# Designing a minibinder against prophage pi2 protein 40

The target is prophage pi2 protein 40: MLKKVINVGGKEVAFRSSATVPRLYRAKFKRDIFKDLAKLESSYKGSKEEGEEFAIDDLEIFENVAYIMAYHADNTIPDNIDDWLDQFEMFSIYEVLPEILALWGTNLITDIDSKKNLKKVAGR

The starting minibinder is: NLELEAKELAILIFIILFAAPYAETNPTARRVLRRAVELFQEYSEEELERIVKASGSKSYEKALKNAERVVEDFLNQ

Predicted starting complex, target first:
């Protein structure tokens, strides 16, 4: 479980990475994150197969994940995602996304390494 | 446009990294991960190096390295 402060449009925002993100996502948005990921993957594939420049028409899932991670780190932020986003004069998920992915990926790799070490000790 | 390519790859990295932790227990996550891995494999090493260099971002480079490791782990199962 990792927490990091990221500068978002000149404002410092805390984010927290944990395995509970899908549960928090469902509780907050009443949506299944994995179905939303499947929809995003399908849109990505369709754009690539047609040879067109990729364009995401719906940035909602990226903003939702960023909000959930911020809410997880600090539950005093606005309860409504639109109110939270309105605090930033120029929120751009593309500027924040690399930082969020690096944070999330570090936690994931750490868990993978820990599981491998446990198997190694157990199996000798 | 290298900026657009970097955004597209970041989206694919997002899909991979957020599906992977749940792929063993959630059938939708596993299906999404499999499809995203297939798309990721269409990138050459040269393309990935060019995109990362153009990004100028250590966080982006780290995210890509993590995604590459997830992909390798998935393919070796």
């Amino acid at each position: 479980m990792l927490k990091k402060v990221i500068n978002v449009g000149g404002k410092e925002v805390a984010f927290r990475s944990s395995a509970t993100v899908p549960r928090l996502y469902r509780a907050k948005f009443k949506r299944d994150i994995f179905k939303d990921l499947a929809k995003l993957e399908s849109s990505y594939k369709g754009s690539k197969e047609e040879g067109e420049e990729f364009a995401i028409d719906d940035l909602e899932i990226f903003e939702n994940v960023a909000y959930i991670m911020a809410y997880h780190a600090d539950n005093t932020i606005p309860d409504n995602i639109d109110d939270w986003l309105d605090q930033f004069e120029m929120f751009s998920i593309y500027e924040v996304l690399p930082e969020i992915l690096a944070l999330w990926g570090t936690n994931l790799i750490t868990d993978i390494d820990s599981k491998k070490n446990l198997k190694k000790v157990a199996g000798r | 446009n290298l900026e657009l390519e970097a955004k597209e790859l970041a989206i694919l990295i997002f899909i991979i990294l957020f599906a992977a932790p749940y792929a063993e227990t959630n059938p939708t996550a596993r299906r999404v991960l499999r499809r995203a891995v297939e798309l990721f494999q269409e990138y050459s090493e040269e393309e990935l190096e060019r995109i990362v260099k153009a990004s100028g971002s250590k966080s982006y480079e780290k995210a890509l390295k993590n995604a590459e490791r997830v992909v390798e782990d998935f393919l070796n199962q």

All structures and binding effects described here are predicted by computation, and none is an experimental finding.

1. What happens when Leu17→Phe in the binder's first helix is combined with Lys62→Asp in its fourth? In silico, the variant performs on a par with the parent sequence, the best design so far, and neither mutation is kept. Phe17 retains leucine's contacts with target Leu101 and Leu108 and the hydrogen bond involving the backbone to target Trp104, while lying more closely against Trp104 and Gly105. Asp62 gives up lysine's contact with target Ala102 and its hydrogen bond to Thr106, and binder Glu8 loses its salt bridge to target Lys48. These losses may be cheap, or the larger ring may offset them.

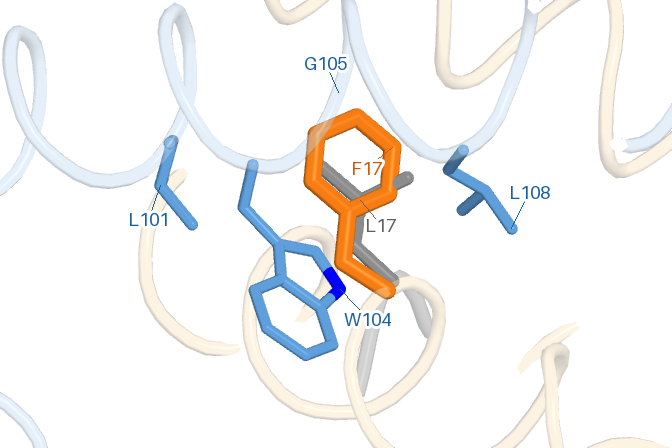
Leu17→Phe beside target Leu101, Trp104, Gly105 and Leu108, with the old side chain in gray, the new one in orange and target residues in blue. Only one of the repeated predictions is pictured each time, with dashes for its possible hydrogen bonds; the text goes by what most predictions agree on, which may be fewer bonds.

2. How does the binder respond to Leu12→Lys and Phe18→Glu, both in helix 1? It underperforms badly in silico, with no reliable bound arrangement, so the pair is dropped. In the parent sequence, Leu12 rests against target Tyr44, and Phe18 sits among target Leu37, Val65, Leu101 and Trp104. Placing charges against such nonpolar surfaces is probably costly, although this variant cannot divide the blame.

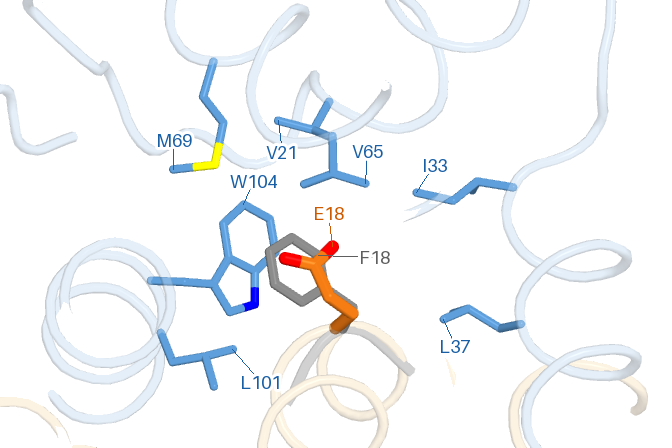
Phe18→Glu, overlaid on the parent's pose, among target Leu37, Val65, Met69, Leu101 and Trp104.

3. What does Pro21→Tyr do, late in helix 1? This variant underperforms in silico and is set aside. Tyrosine keeps proline's contacts with target Trp104 and Leu108, reaches Ala19 and hydrogen-bonds to Asp111. However, binder Leu17 and Phe18 both lose touch with target Leu101. The bulky ring may gain its contacts at the edge by unseating the middle of the helix.

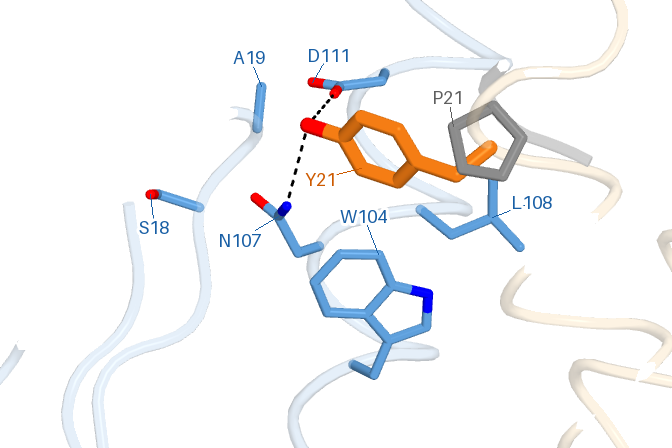
Pro21→Tyr with target Ala19, Trp104, Leu108 and Asp111.

4. Suppose Leu17→Phe is paired with Val32→Met in helix 2: what follows? The parent sequence stays, because the pair underperforms in silico. Phe17 makes the same contacts as in variant 1, and Met32 meets target Leu37 and Ala38 just as valine does. Nearby, binder Ile15 slips from target Leu40, binder Thr28 leaves target Phe34, and binder Arg35 approaches the like charge of target Lys45. Since Phe17 appeared earlier without a net penalty, crowding by methionine is a plausible cause, though it is not tested alone.

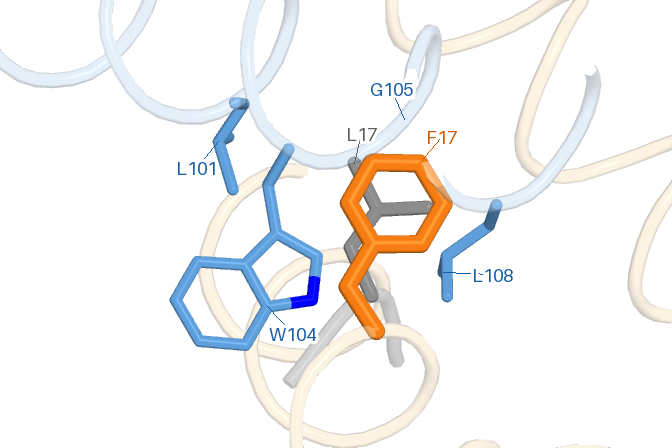
Leu17→Phe next to target Leu101, Trp104, Gly105 and Leu108.

5. What is the effect of Asn66→Gln in helix 4? In silico it roughly matches the parent sequence, which remains in place. The longer amide still lies against target Gly105 and Ile109 and adds a hydrogen bond to the backbone of Ala102, while binder Ile11 loses contact with target Phe62. A new hydrogen bond need not bring a net gain, since it often replaces one made with water.

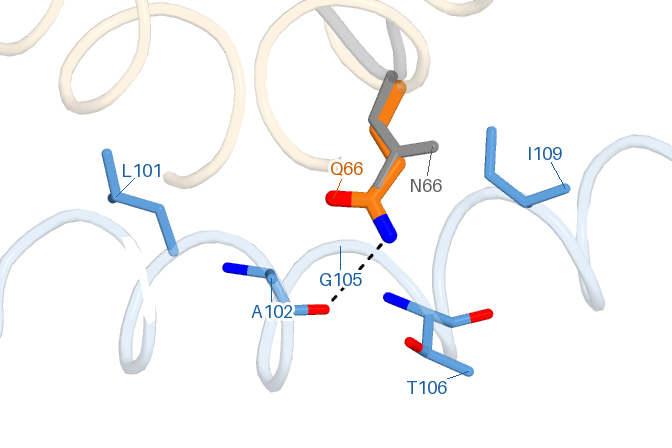
Asn66→Gln with target Ala102, Gly105 and Ile109.

6. How do Lys7→Trp and Leu17→Lys fare together in helix 1? They underperform severely in silico and are discarded; the modelling finds no dependable placement on the target. The original Lys7 lies against target Tyr94, and Leu17 against target Leu101 and Leu108. A charge between those leucines would probably be harder to accommodate than the earlier phenylalanine, but the bulk of Trp7 could also contribute.

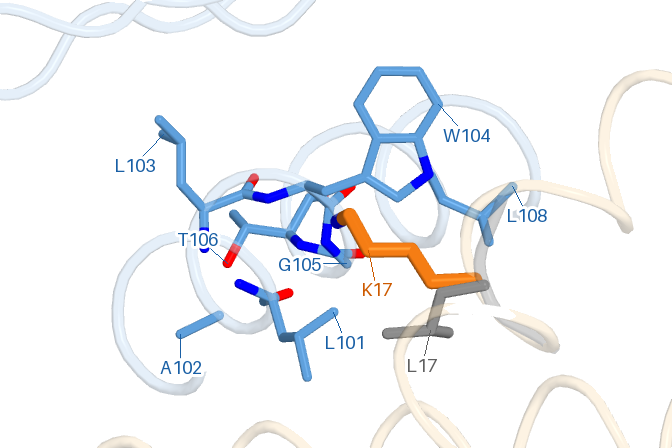
Leu17→Lys, superimposed on the parent's pose, near target Leu101, Trp104 and Leu108.

7. What comes of Tyr43→Pro, in the loop after helix 2? The mutation underperforms in silico and is not retained. Binder Tyr43 hydrogen-bonds to target Tyr44, whereas proline makes no lasting contact with the target. The missing bond may explain the decline, as may proline's restriction of the loop backbone.

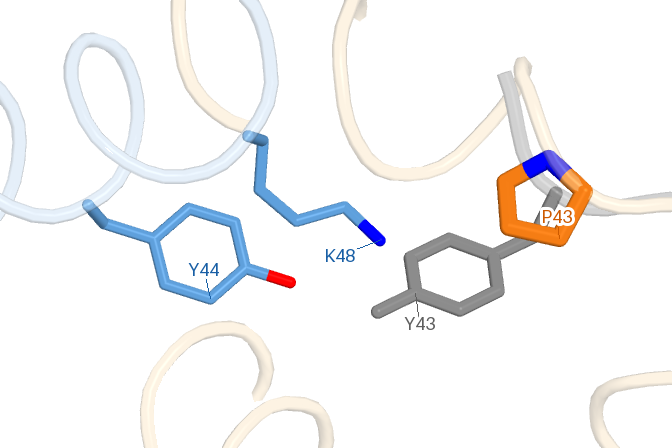
Tyr43→Pro near target Tyr44 and Lys48.

8. What does Leu12→Lys do by itself? It underperforms by a wide margin in silico and is rejected. Where leucine rests on target Tyr44, lysine only grazes it. Binder Glu8 moves against that tyrosine and loses its salt bridge to target Lys48, while binder Ile11 and Phe14 part from target Tyr44 and Leu40, respectively. Leucine seems to hold this stretch of helix in place, and its replacement could by itself account for much of the decline in variant 2.

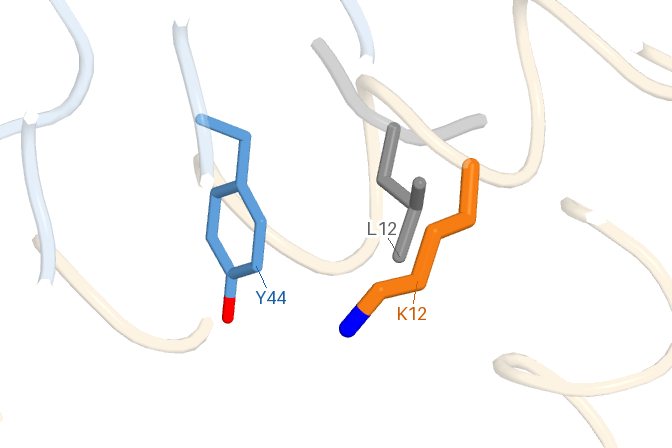
Leu12→Lys beside target Tyr44.

9. How does Ala10→Gly in helix 1 compare with the parent sequence? It underperforms in silico, so alanine stays. Both residues make only glancing contact with target Leu97 and Leu101. The salt bridge from binder Glu8 to target Lys48 disappears, but it also did so in variant 1 without a net cost. The contacts explain little here, and glycine's tendency to destabilize helices is a likelier reason.

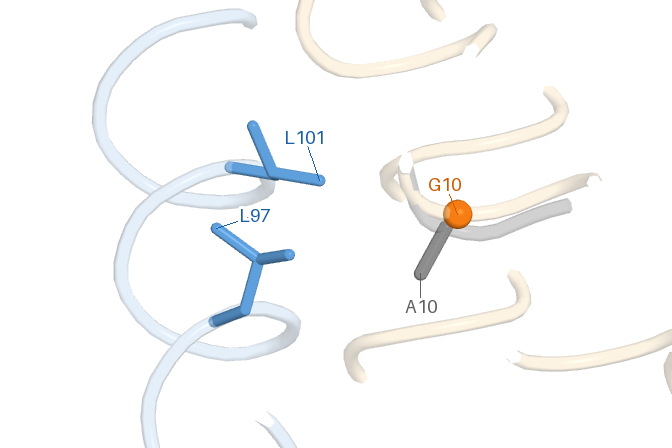
Ala10→Gly facing target Leu97 and Leu101.

10. What happens with Glu8→Asp in helix 1 and Ala29→Met in helix 2? The variant heavily underperforms in silico, yields no trustworthy complex and goes no further. Aspartate has less reach than glutamate toward target Lys48 and is less suited to a helix. Methionine needs far more room than the alanine that nestles against target Phe34. Crowding there is a reasonable guess, but neither mutation is isolated.

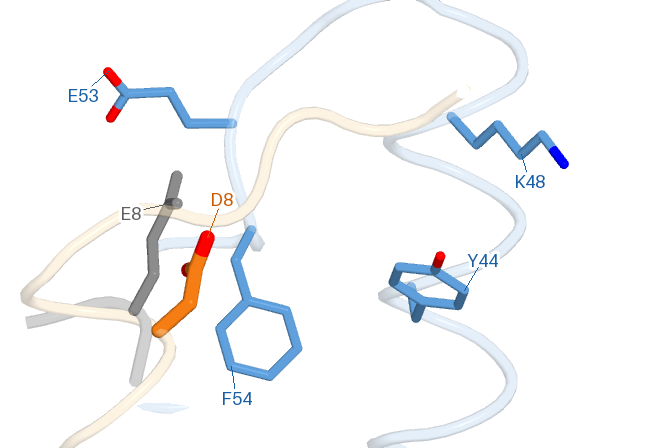
Glu8→Asp near target Tyr44, Lys48, Glu53 and Phe54.

11. What does the isomer swap Ile11→Leu do in helix 1? Despite the similar chemistry, it underperforms in silico and is left behind. Isoleucine touches target Leu40, Tyr44, Phe54 and Phe62. Leucine keeps Leu40 and Phe54 and finds target Leu59, but loses Tyr44 and Phe62. This aromatic pocket appears to prefer a side chain that branches close to the backbone.

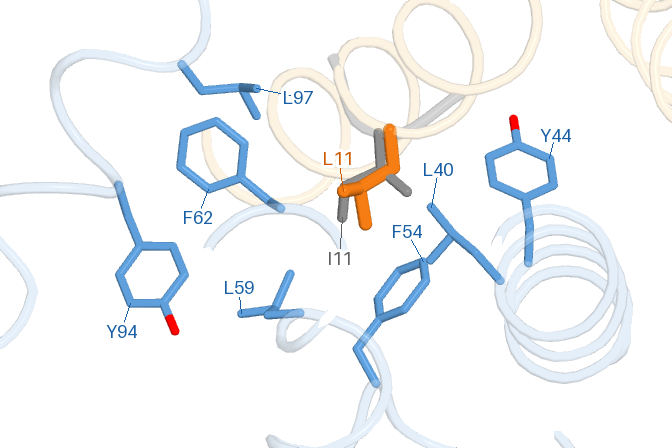
Ile11→Leu among target Leu40, Tyr44, Phe54, Leu59 and Phe62.

12. How does Ala10→Leu fare in helix 1? It outperforms in silico, and the variant becomes the parent sequence. Alanine scarcely reaches target Leu97 and Leu101, whereas leucine settles against both and against Pro98. Binder Val32 also gains contact with target Glu41. Leucine probably fills a nonpolar gap while supporting the helix, two things that glycine cannot do.

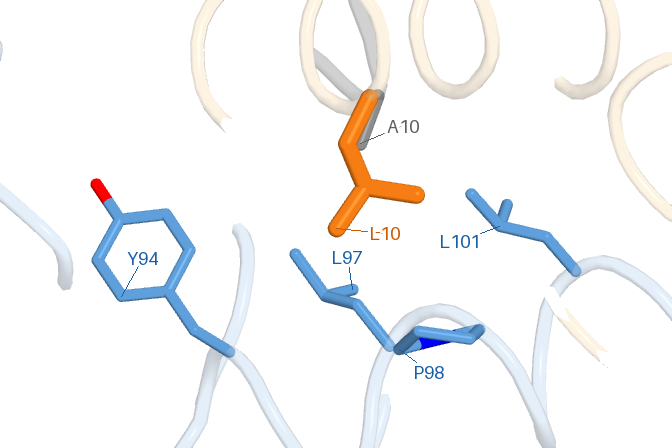
Ala10→Leu with target Leu97, Pro98 and Leu101.

13. What results from Lys62→Ile together with Asn66→Gln in helix 4? The pair outperforms the Leu10 design in silico, and both mutations join the parent sequence. Ile62 keeps contact with target Ala102 but gives up the hydrogen bond to Thr106. Gln66 hydrogen-bonds to the backbone of target Ala102 and lies against that residue as well as Gly105 and Ile109, while binder Ile13 loses touch with target Leu101. A snugger, less charged cover over Ala102 may be the reason. Gln66 alone made little difference in the starting design, so the gain could come from Ile62 or from the combination.

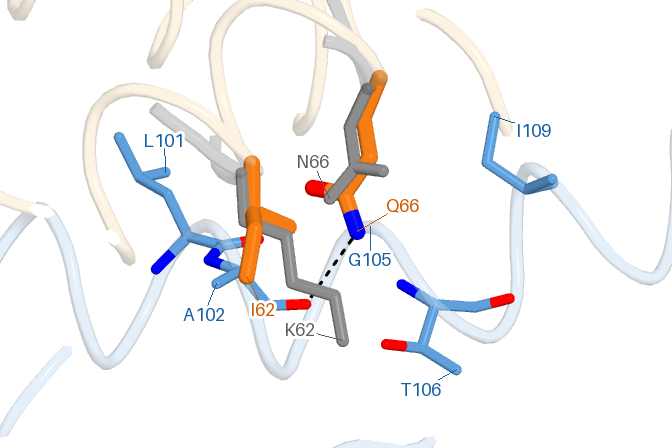
Lys62→Ile and Asn66→Gln around target Ala102, Gly105, Thr106 and Ile109.

14. How does helix 1 respond to Leu12→Met and Leu17→Pro? In silico the variant underperforms sharply, and neither mutation is adopted. Met12 extends beyond target Tyr44 to Leu40, Glu41 and Phe54. Pro17 keeps the backbone hydrogen bond with target Trp104 but loses Leu101 and Leu108, and binder Leu10 pulls away from target Leu97 and Pro98. Proline can kink a helix and cannot donate a backbone hydrogen bond, making it the likelier cause, though methionine's part is unresolved.

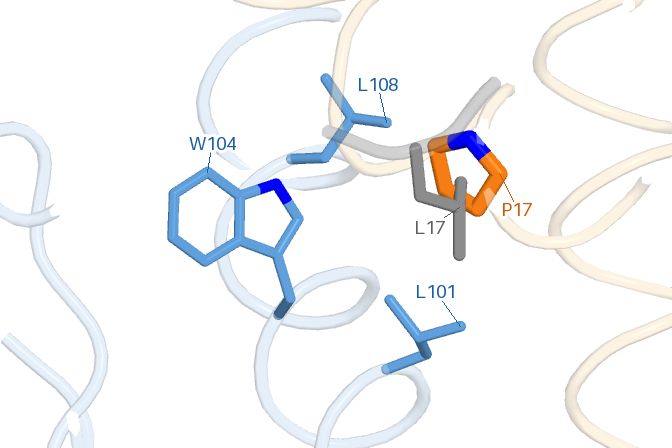
Leu17→Pro beside target Leu101, Trp104 and Leu108.

15. What is the consequence of Ala63→Glu in helix 4? The variant greatly underperforms in silico, and alanine is kept. Glutamate preserves the contact with target Leu101, adds Pro98 and forms a hydrogen bond to the backbone of Ala102. Those additions probably cannot repay the cost of squeezing a charged group into a close, largely nonpolar spot with no positive partner.

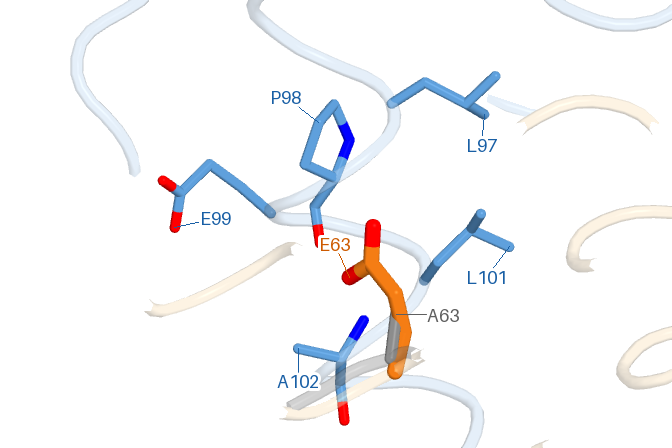
Ala63→Glu with target Pro98, Leu101 and Ala102.

16. How does Phe18→Asn perform in helix 1? It underperforms drastically in silico and is abandoned. Asparagine still touches target Leu37 and Trp104 but no longer reaches Val65 or Leu101. Binder Leu10 also loses target Leu101, and binder Tyr22 loses its hydrogen bond to the backbone of target Ala19. A small polar group apparently leaves this hydrophobic pocket underfilled, which is consistent with the result for the Glu18 pair in variant 2.

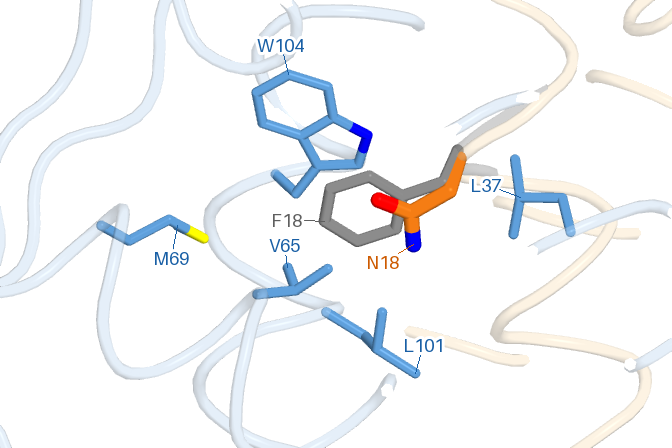
Phe18→Asn among target Leu37, Val65, Met69, Leu101 and Trp104.

17. What do Phe14→Ile and Pro21→Phe do together in helix 1? The parent sequence is retained, as the pair underperforms substantially in silico. Ile14 holds on to target Phe62, Leu97 and Leu101 but loses the ring's contacts with Leu37, Leu40, Ile61 and Val65. Phe21 adds target Ser18, Ala19 and Asn107 to proline's contacts, while binder Leu10 leaves target Leu97 and Leu101. Both mutations may hurt, one by partly emptying a central pocket and the other by adding bulk where tyrosine already fared poorly.

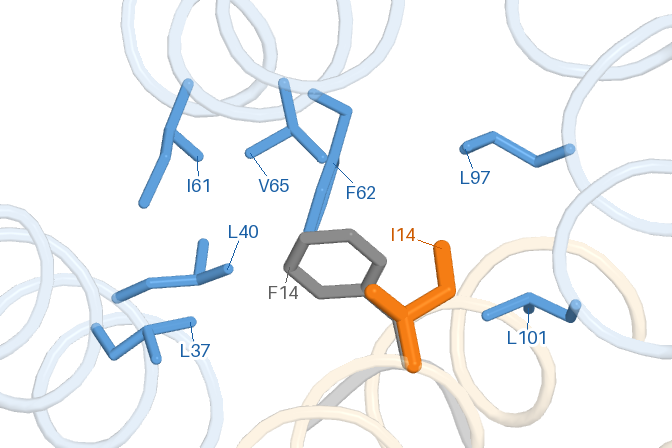
Phe14→Ile among target Leu37, Leu40, Ile61, Phe62, Val65, Leu97 and Leu101.

18. What follows from Leu10→Trp in helix 1 with Gln66→Glu in helix 4? This combination underperforms to a large degree in silico and is not carried forward. Trp10 touches target Leu97, Pro98 and Leu101, just as leucine does. Glu66 lacks glutamine's hydrogen-donating amide, and it exchanges the backbone bond to target Ala102 and the contacts with Gly105 and Ile109 for a contact with Thr106. Binder Leu17 and Pro21 also lose target Leu108 and Trp104, respectively. An oversized ring, the new charge or both could be displacing the binder.

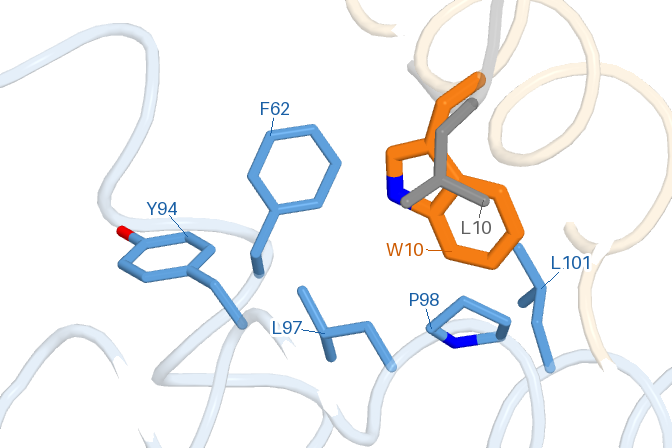
Leu10→Trp with target Tyr94, Leu97, Pro98 and Leu101.

The best design overall is variant 13, which carries Ala10→Leu, Lys62→Ile and Asn66→Gln. It far outperforms the starting design in silico, and its interface is predicted with confidence.

Its sequence is: NLELEAKELLILIFIILFAAPYAETNPTARRVLRRAVELFQEYSEEELERIVKASGSKSYEIALKQAERVVEDFLNQ

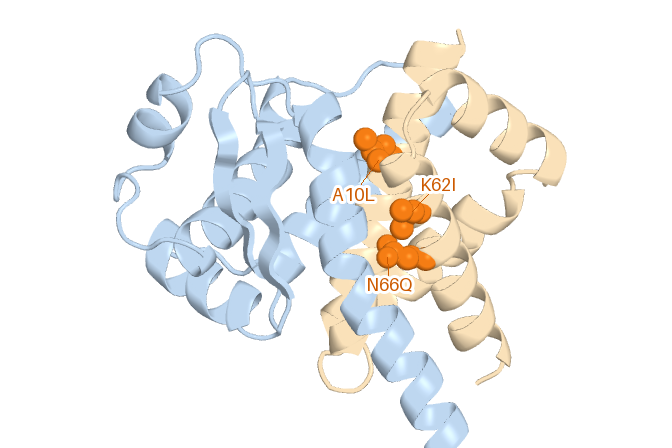
The final complex, with the target in pale blue, the binder in pale orange and the side chains that differ from the start as orange spheres.

For this target, the predictions favor an unbroken first helix with a closely fitted hydrophobic face. Binder Phe14 and Phe18 supply large rings to the surface formed by target Leu37, Val65 and Leu101. Binder Ile11 fits among the target's aromatic residues, and Leu12 rests on target Tyr44. A medium-sized nonpolar residue at binder position 10 fills the space by target Leu97 and Pro98, while position 17 appears to accept leucine or phenylalanine.

Around that core, the predictions favor compact residues at binder positions 21 and 63 and, less certainly, 29 and 32. They also favor keeping binder Tyr43, which hydrogen-bonds to target Tyr44, and pairing a nonpolar Ile62 with a neutral Gln66 over target Ala102. They weigh against charged or small polar groups on the hydrophobic face, glycine or proline in the middle of helix 1, and bulky side chains that gain peripheral contacts at the expense of central ones.